# Substitutions in a nanobody against a bacterial four helix bundle protein

Target, a bacterial four helix bundle protein: MGNFKDLRVWQDAMELVVDIYQICRTDAFARDYGLRDQLQRSAVSIPSNIAEGDERGTNKESIRFFNIAKGSVAETITQLLIAYRVGYLDEKELHQLEEKAEKIRASLKNLIKARKNTSYR

Starting nanobody, numbered sequentially along the chain: QVQLVESGGGMVQPGGSLRLSCAASGFTLIDAATSWVRRAPGKGPEWVSTISARGGYISYADSVKGRFTISRDNAKNTLYLQMNSLKPEDTALYYCTALGVTYDGGRFEVLDYWGQGTQVTVSS

Here is the predicted structure of the unmutated complex.
């Protein structure tokens, strides 16, 4: 009933979402509604798809949703890089957020691999 | 009941220092992104600094970089702002804020908590 909330990768993804909502409230970001909306949507998609995958009844369906979450991580990283290049983030801020996103991506790769190994192939 | 209580404000001369504290109760600061926001007389809120959930991300407004340091003591559930080289332009009411998120039943919500503020006045 709350199993996905116990997953470390889900907790890390929720933390990233909080951080992204916080940076979108800064003066640098406040007036770029387009990039802000895209970044918030891609970030929220990460823990949403982790939760969906964990609730599925088969490892095959779980892996499908974890792959969607992994794609959303890549989208989030890309949008953070865009924010850096247009001057909304400095290099230190970018590296800190990117490191959190990369940790999530690595965790998803490991989770997918573990589910493949325990699934009836 | 969630509470954020700021302290440590006061009057200081230009070039001086102050350390603001924000004590949290009713939730654990390590699980939220926490920030300092200030409101100068006659102005809207201005974001000052953020420390992320678990402390992995720290950022500052350009106007305070190099002068202010945000930190958190998780054992005391307390957020800090060390303010050095204070300027008259730093005069403001300083608020502690905490932002958390929930995800229940497919619903995502942002929880946004604010303290009462502590006054900082920088004048000769």
């Amino acid at each position: 009933m709350g199993n996905f909330k116990d997953l470390r990768v889900w907790q890390d993804a929720m933390e990233l979402v909080v951080d992204i909502y916080q940076i979108c409230r800064t003066d640098a970001f406040a007036r770029d509604y387009g990039l802000r909306d895209q970044l918030q949507r891609s970030a929220v998609s990460i823990p949403s798809n982790i939760a969906e995958g964990d609730e599925r009844g088969t490892n095959k369906e779980s892996i499908r949703f974890f792959n969607i979450a992994k794609g959303s991580v890549a989208e989030t990283i890309t949008q953070l890089l865009i924010a850096y290049r247009v001057g909304y983030l400095d290099e230190k801020e970018l590296h800190q957020l990117e490191e959190k996103a990369e940790k999530i991506r690595a965790s998803l790769k490991n989770l997918i691999k573990a589910r493949k190994n325990t699934s009836y192939r | 009941q969630v509470q954020l209580v700021e302290s440590g404000g006061g009057m200081v001369q230009p070039g001086g220092s102050l350390r603001l504290s924000c004590a949290a109760s009713g939730f654990t600061l390590i699980d939220a992104a926490t920030s300092w926001v200030r409101r100068a007389p006659g102005k809207g809120p201005e974001w000052v600094s953020t420390i992320s959930a678990r402390g992995g991300y720290i950022s500052y407004a350009d106007s305070v970089k190099g002068r202010f340091t945000i930190s958190r003591d998780n054992a005391k559930n307390t957020l800090y702002l060390q303010m050095n080289s204070l300027k008259p332009e730093d005069t403001a009411l300083y608020y502690c804020t905490a932002l958390g998120v929930t995800y229940d039943g497919g619903r995502f919500e942002v929880l946004d908590y604010w303290g009462q503020g502590t006054q900082v006045t920088v004048s000769s």

All structures and changes in binding described here are computed, not measured.

## Step 1. Positions 57 and 103

Two binder substitutions come together: tyrosine 57 to isoleucine and tyrosine 103 to histidine. Tyr57, in CDR2, rests against target Ile23, Glu93, Gln96 and Leu97. Tyr103, in CDR3, contacts target Phe4, Trp10 and Ala51 and has a backbone hydrogen bond with Lys5.

Carrying both, the nanobody is predicted to be a weaker binder than the starting design, which remains the reference. No reliable pose emerges. Smaller side chains may fill these patches poorly, but their effects cannot be separated.

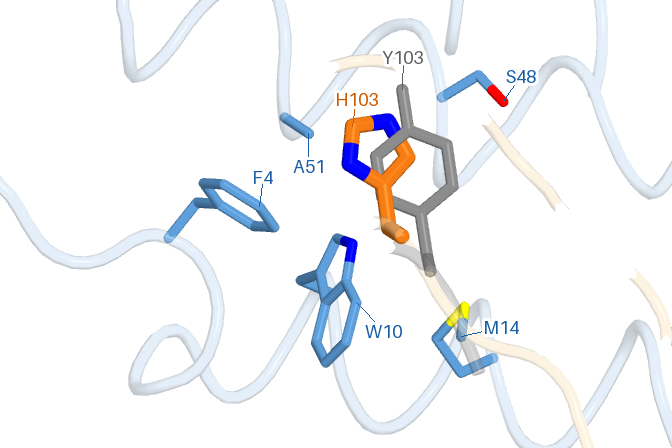
Tyrosine 103 (gray) to histidine (orange), with target Phe4, Trp10 and Ala51 (blue). Dashes in these pictures mark polar contacts in a single prediction; the text goes by what most predictions agree on, which may be fewer bonds.

## Step 2. Position 57

Changing tyrosine 57 to phenylalanine removes only the hydroxyl from the ring beside target Ile23 and Leu97.

The substitution renders the binder much stickier in the prediction, and this variant becomes the reference. Phe57 keeps the tyrosine's contacts and adds target Asp19. Binder Ser52 and Ser59 gain hydrogen bonds to target Glu15 and Glu93, respectively, and binder Arg54 gains a salt bridge to target Asp12. The partly hydrophobic patch likely suits a ring with no hydroxyl to bury.

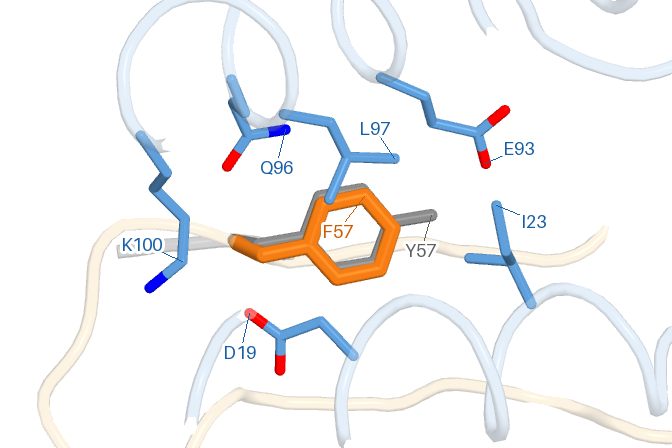
Tyrosine 57 to phenylalanine, with target Asp19, Ile23, Glu93, Gln96 and Leu97.

## Step 3. Position 103

This step changes tyrosine 103 to tryptophan. The tyrosine now touches target Ser48 as well as Phe4, Trp10 and Ala51.

For this variant, the modelled interface binds about equally well, and the reference stands. Trp103 loses target Ala51 but retains the other contacts and the backbone bond with Lys5, suggesting that either large aromatic fits.

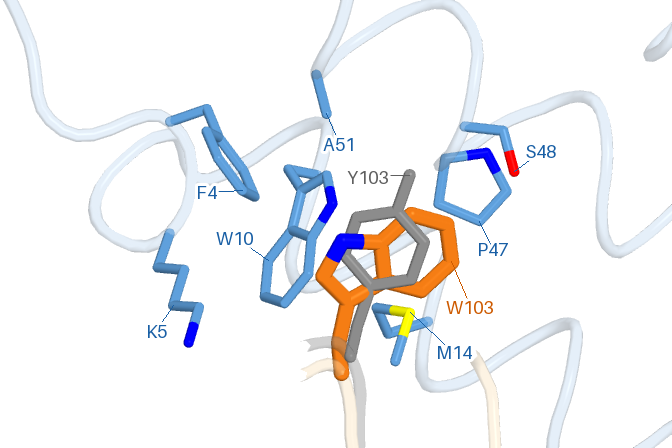
Tyrosine 103 to tryptophan, with target Phe4, Lys5, Trp10 and Ser48.

## Step 4. Positions 55 and 103

Glycine 55 to glutamate accompanies tyrosine 103 to tryptophan. Gly55, in CDR2, has no consistent target contact, while Tyr103 lies against target Phe4 and Trp10.

The predicted verdict is a severely impaired binder, and the pair is dropped. The variant has no dependable pose. Because tryptophan alone is neutral, suspicion falls on Glu55.

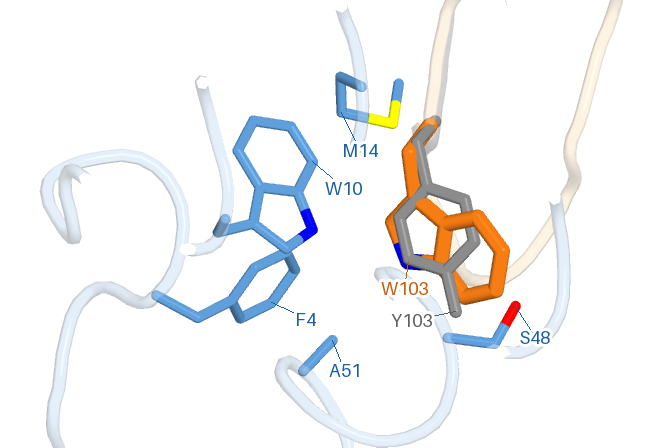
Tyrosine 103 to tryptophan, with target Phe4, Trp10 and Met14.

## Step 5. Positions 55 and 108

Glycine 55 to glutamate is now paired with phenylalanine 108 to isoleucine. Phe108, in CDR3, covers target Val17, Tyr21 and Val44.

With these substitutions, the complex is expected to form far less readily, so the reference is kept. Its geometry is again uncertain. Glu55 is common to this step and the previous one, although Ile108 may contribute.

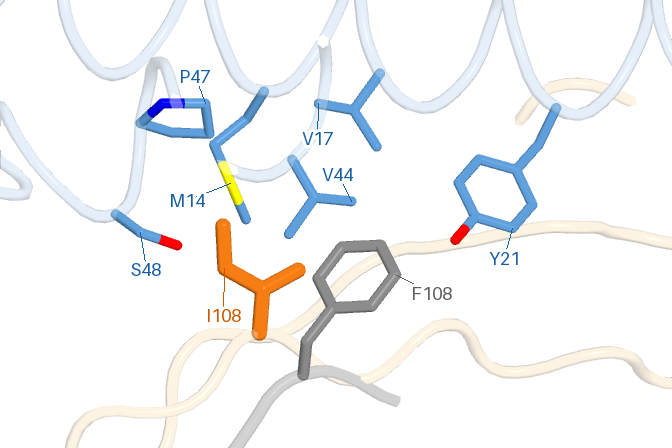
Phenylalanine 108 to isoleucine, with target Val17, Tyr21 and Val44.

## Step 6. Positions 34, 103 and 112

The substitutions are threonine 34 to valine, tyrosine 103 to leucine and aspartate 112 to isoleucine. Thr34, in CDR1, grazes target Gln22, Tyr103 meets target Phe4 and Trp10, and Asp112, in CDR3, forms a salt bridge with target Arg25.

Carrying all three, the nanobody is predicted to be a weaker binder than the reference and is set aside. Val34 has no steady contact, Leu103 touches target Met14, Pro47 and Ser48, and Ile112 meets Arg25 without balancing its charge. Binder Ser59 also loses target Glu93. The missing aromatic packing and salt bridge are both plausible causes.

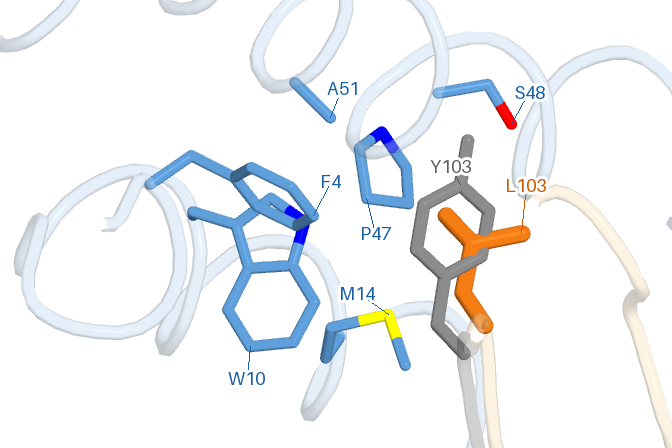
Tyrosine 103 to leucine, with target Phe4, Trp10, Met14, Pro47 and Ser48.

## Step 7. Positions 32, 103 and 108

Alanine 32 to phenylalanine joins tyrosine 103 to tryptophan and phenylalanine 108 to isoleucine. Ala32, in CDR1, makes no lasting contact; the two aromatics occupy the patches around target Trp10 and Val44.

Together they render the modelled binder stickier, and all three enter the reference. Phe32 still has no steady partner, Trp103 contacts target Phe4, Trp10 and Ser48, and Ile108 keeps only Val44. Binder residues 103 and 104 both lose their bonds to target Lys5, while binder Leu99 trades target Val18 for Arg25. These contacts do not explain the gain, and no single substitution can be credited.

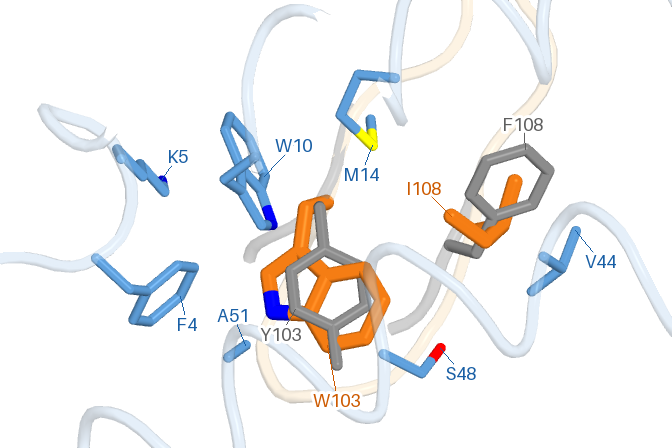
Tyrosine 103 to tryptophan and phenylalanine 108 to isoleucine, with target Phe4, Trp10, Val44 and Ser48.

## Step 8. Position 54

Arginine 54 to glycine removes a CDR2 side chain that lies along target Glu15 and forms a salt bridge with it.

For this variant, the computed interface binds far worse, and Arg54 stays. Gly54 only brushes Glu15. Binder Ala33 and Ala53 gain contacts, but Phe57 loses target Ile23 and Ile58 its backbone bond to target Gln96. A long side chain here may both cover Glu15 and steady the loop.

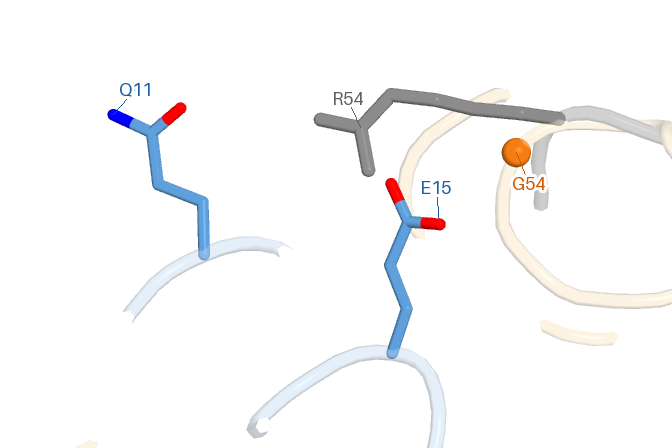
Arginine 54 to glycine, with target Gln11 and Glu15.

## Step 9. Positions 54, 101 and 108

This step combines arginine 54 to isoleucine, valine 101 to tyrosine and isoleucine 108 to histidine. The outgoing residues contact target Glu15, Val18 and Val44, respectively.

The prediction is a greatly impaired binder, leaving the reference unchanged. No trustworthy pose is available. Lost charge pairing, crowding at CDR3 position 101 and a polar ring facing Val44 are all possible reasons.

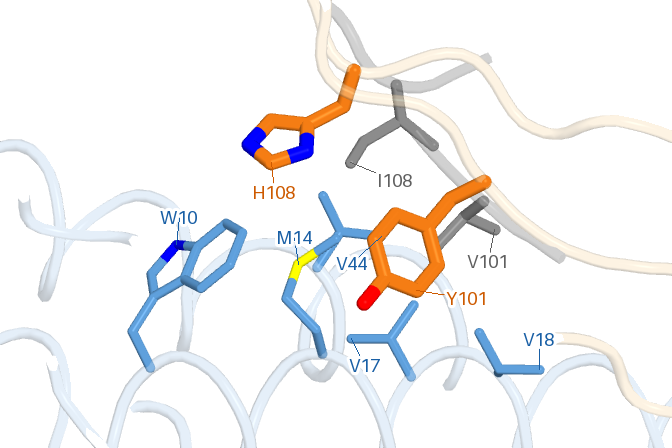
Valine 101 to tyrosine and isoleucine 108 to histidine, with target Met14, Val17, Val18 and Val44.

## Step 10. Positions 52 and 58

Serine 52 to glycine and isoleucine 58 to threonine both alter CDR2. Ser52 lightly touches target Glu15, Asp19 and Lys100, and Ile58 has a backbone hydrogen bond with target Gln96.

With both substitutions, the complex is predicted to form more readily, making this the new reference. Gly52 skims Asp19, and Thr58 preserves the Gln96 bond. Binder Ala53 gains contact with target Val18 and a backbone bond to Asp19, and binder Ala33 reaches target Gln22, although Arg54 loses its salt bridge. Glycine may let the loop settle closer, but its effect is not isolated.

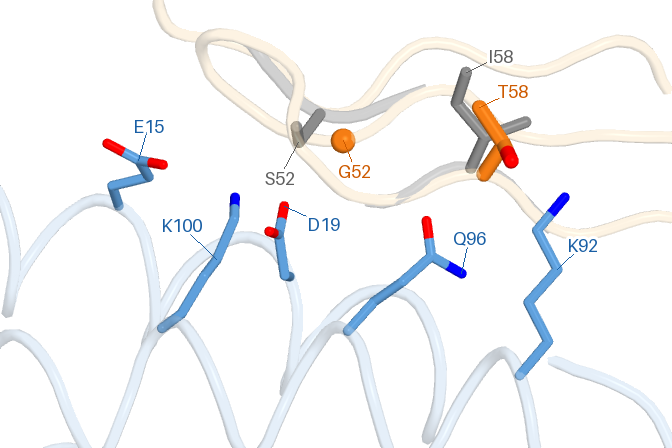
Serine 52 to glycine and isoleucine 58 to threonine, with target Glu15, Asp19, Gln96 and Lys100.

## Step 11. Positions 53, 54 and 103

The substitutions are alanine 53 to glycine, arginine 54 to lysine and tryptophan 103 to tyrosine. Ala53 touches target Glu15 and Val18, with backbone bonds to Asp19 and Lys100. Arg54 contacts target Glu15, and Trp103 target Phe4, Trp10, Met14 and Ser48.

Carrying these, the nanobody is expected to be a weaker binder, and the reference holds. Gly53 retains only the Asp19 bond, and binder Gly55 loses its bond to Lys100. Lys54 still meets Glu15, while Tyr103 swaps target Ser48 for Ala51 and recovers the Lys5 bond. The loss of the Ala53 methyl is a plausible but unproven cause.

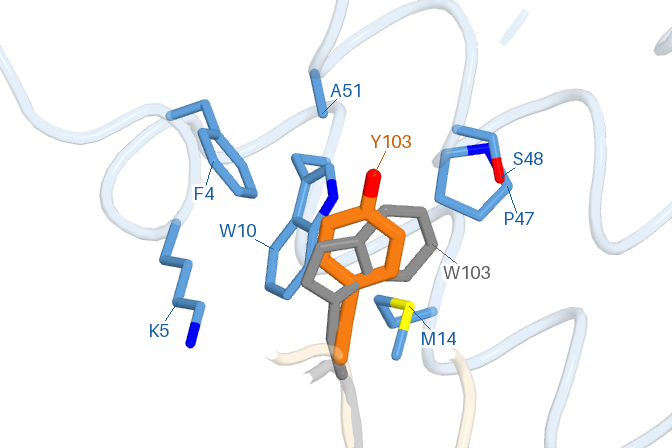
Tryptophan 103 to tyrosine, with target Phe4, Lys5, Trp10, Met14 and Ala51.

## Step 12. Position 55

Glycine 55 to glutamate is now made alone. In the reference, Gly55 has a backbone hydrogen bond with target Lys100.

The substitution renders the binder far less sticky in the prediction and is discarded. Glu55 scarcely reaches Lys100, and binder Ala53 loses target Val18, though binder Arg54 and Thr58 gain polar contacts. All three Glu55 variants fare badly, suggesting that this turn needs glycine's backbone freedom or tolerates negative charge poorly.

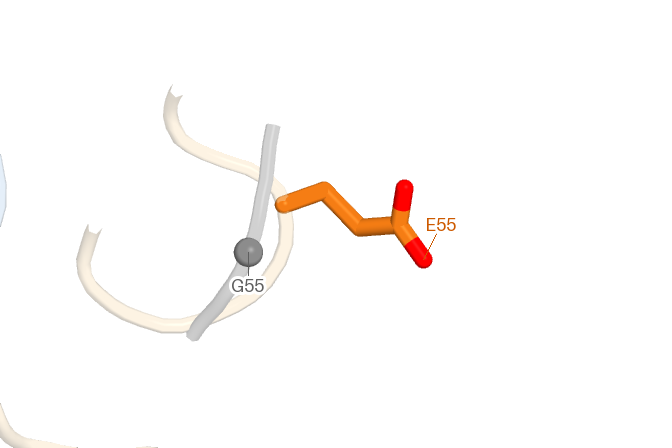
Glycine 55 to glutamate, with no target residue near enough to be drawn.

## Step 13. Positions 31 and 54

Aspartate 31 to asparagine accompanies arginine 54 to glutamine. Asp31, in CDR1, has marginal contact with target Val18, and Arg54 rests on target Glu15.

For this variant, the modelled interface binds worse, and neither substitution is kept. Asn31 remains marginal, while Gln54 touches Glu15 and hydrogen bonds to it. Binder Trp47 loses target Arg25, and Gly55 its bond to target Lys100. Positive charge may help near this acidic surface even without a salt bridge.

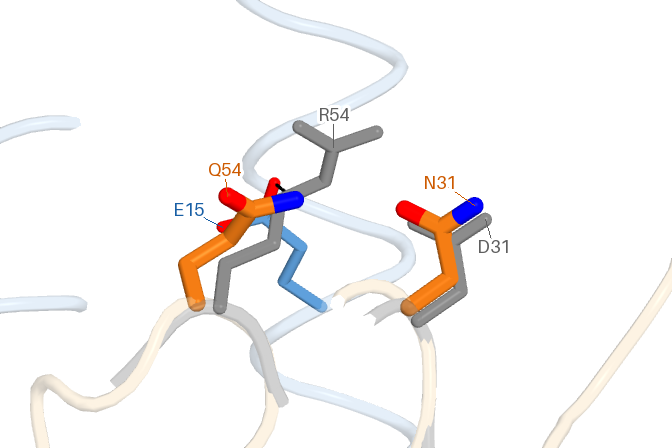
Arginine 54 to glutamine and aspartate 31 to asparagine, with target Glu15.

## Step 14. Positions 35 and 57

Serine 35 to threonine is combined with phenylalanine 57 to arginine. Ser35, in CDR1, hydrogen bonds to target Gln22, and Phe57 sits against target Ile23, Glu93, Gln96 and Leu97.

The computed verdict is a much impaired binder, so the reference remains. The variant cannot be placed with confidence. A charged side chain likely suits Ile23 and Leu97 poorly, though Thr35 may also matter.

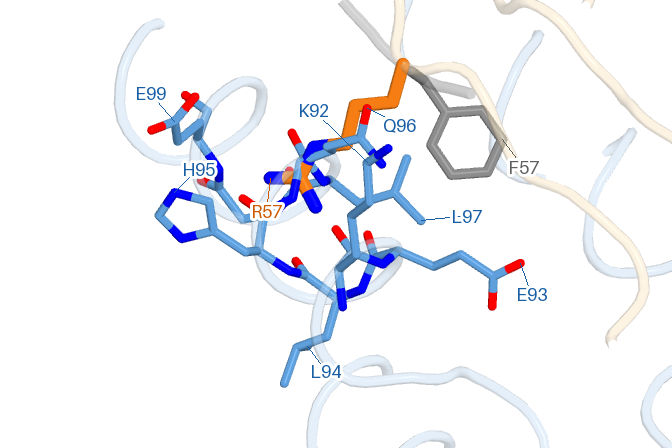
Phenylalanine 57 to arginine, laid onto the earlier design's pose, with target Glu93, Gln96 and Leu97.

## Step 15. Positions 35 and 58

Serine 35 to isoleucine and threonine 58 to valine replace residues that hydrogen bond to target Gln22 and Gln96, respectively.

With this pair, the complex is expected to form far less readily, and both are dropped. Val58 keeps the backbone bond. Ile35 touches Gln22 without bonding to it, although binder Thr50 now does so. Binder Ala53 and Gly55 lose their bonds to target Lys100. Extra bulk at position 35 may displace CDR2, but a contribution from Val58 cannot be excluded.

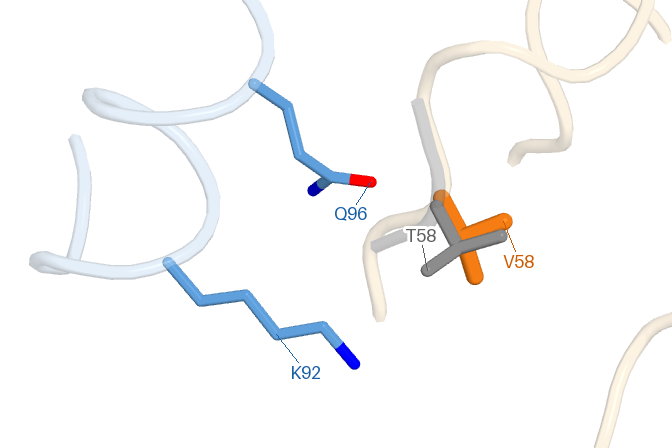
Threonine 58 to valine, with target Lys92 and Gln96.

## Final design and target preferences

The best design comes from step 10 and is predicted to bind far better than the start. It carries Phe32, Gly52, Phe57, Thr58, Trp103 and Ile108.

Final sequence: QVQLVESGGGMVQPGGSLRLSCAASGFTLIDFATSWVRRAPGKGPEWVSTIGARGGFTSYADSVKGRFTISRDNAKNTLYLQMNSLKPEDTALYYCTALGVTWDGGRIEVLDYWGQGTQVTVSS

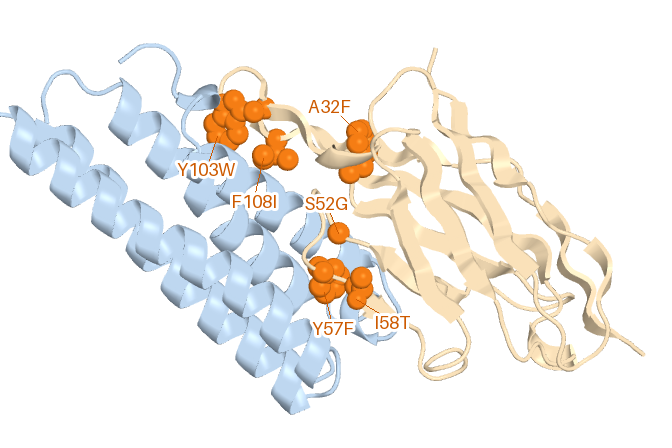
The final complex, with the target pale blue, the binder pale orange and the substituted side chains as orange spheres.

The predictions favor phenylalanine at binder position 57 against target Ile23 and Leu97, the only gain traced to a single substitution. They also favor a close-fitting CDR2, with small residues at 52, 53 and 55, backbone bonds to target Asp19, Gln96 and Lys100, and arginine at 54 beside target Glu15. In CDR3, they favor a large aromatic at 103 against target Phe4 and Trp10, and hydrophobic residues at 101 and 108. The best design also retains the Ser35 hydrogen bond to target Gln22 and the Asp112 salt bridge to target Arg25.

The clearest substitutions to avoid are glutamate at 55 and glycine at 54. With less certainty, because they occur only in combination, the predictions also disfavor nonaromatic residues at 57, smaller residues at 103 and branched residues at 35.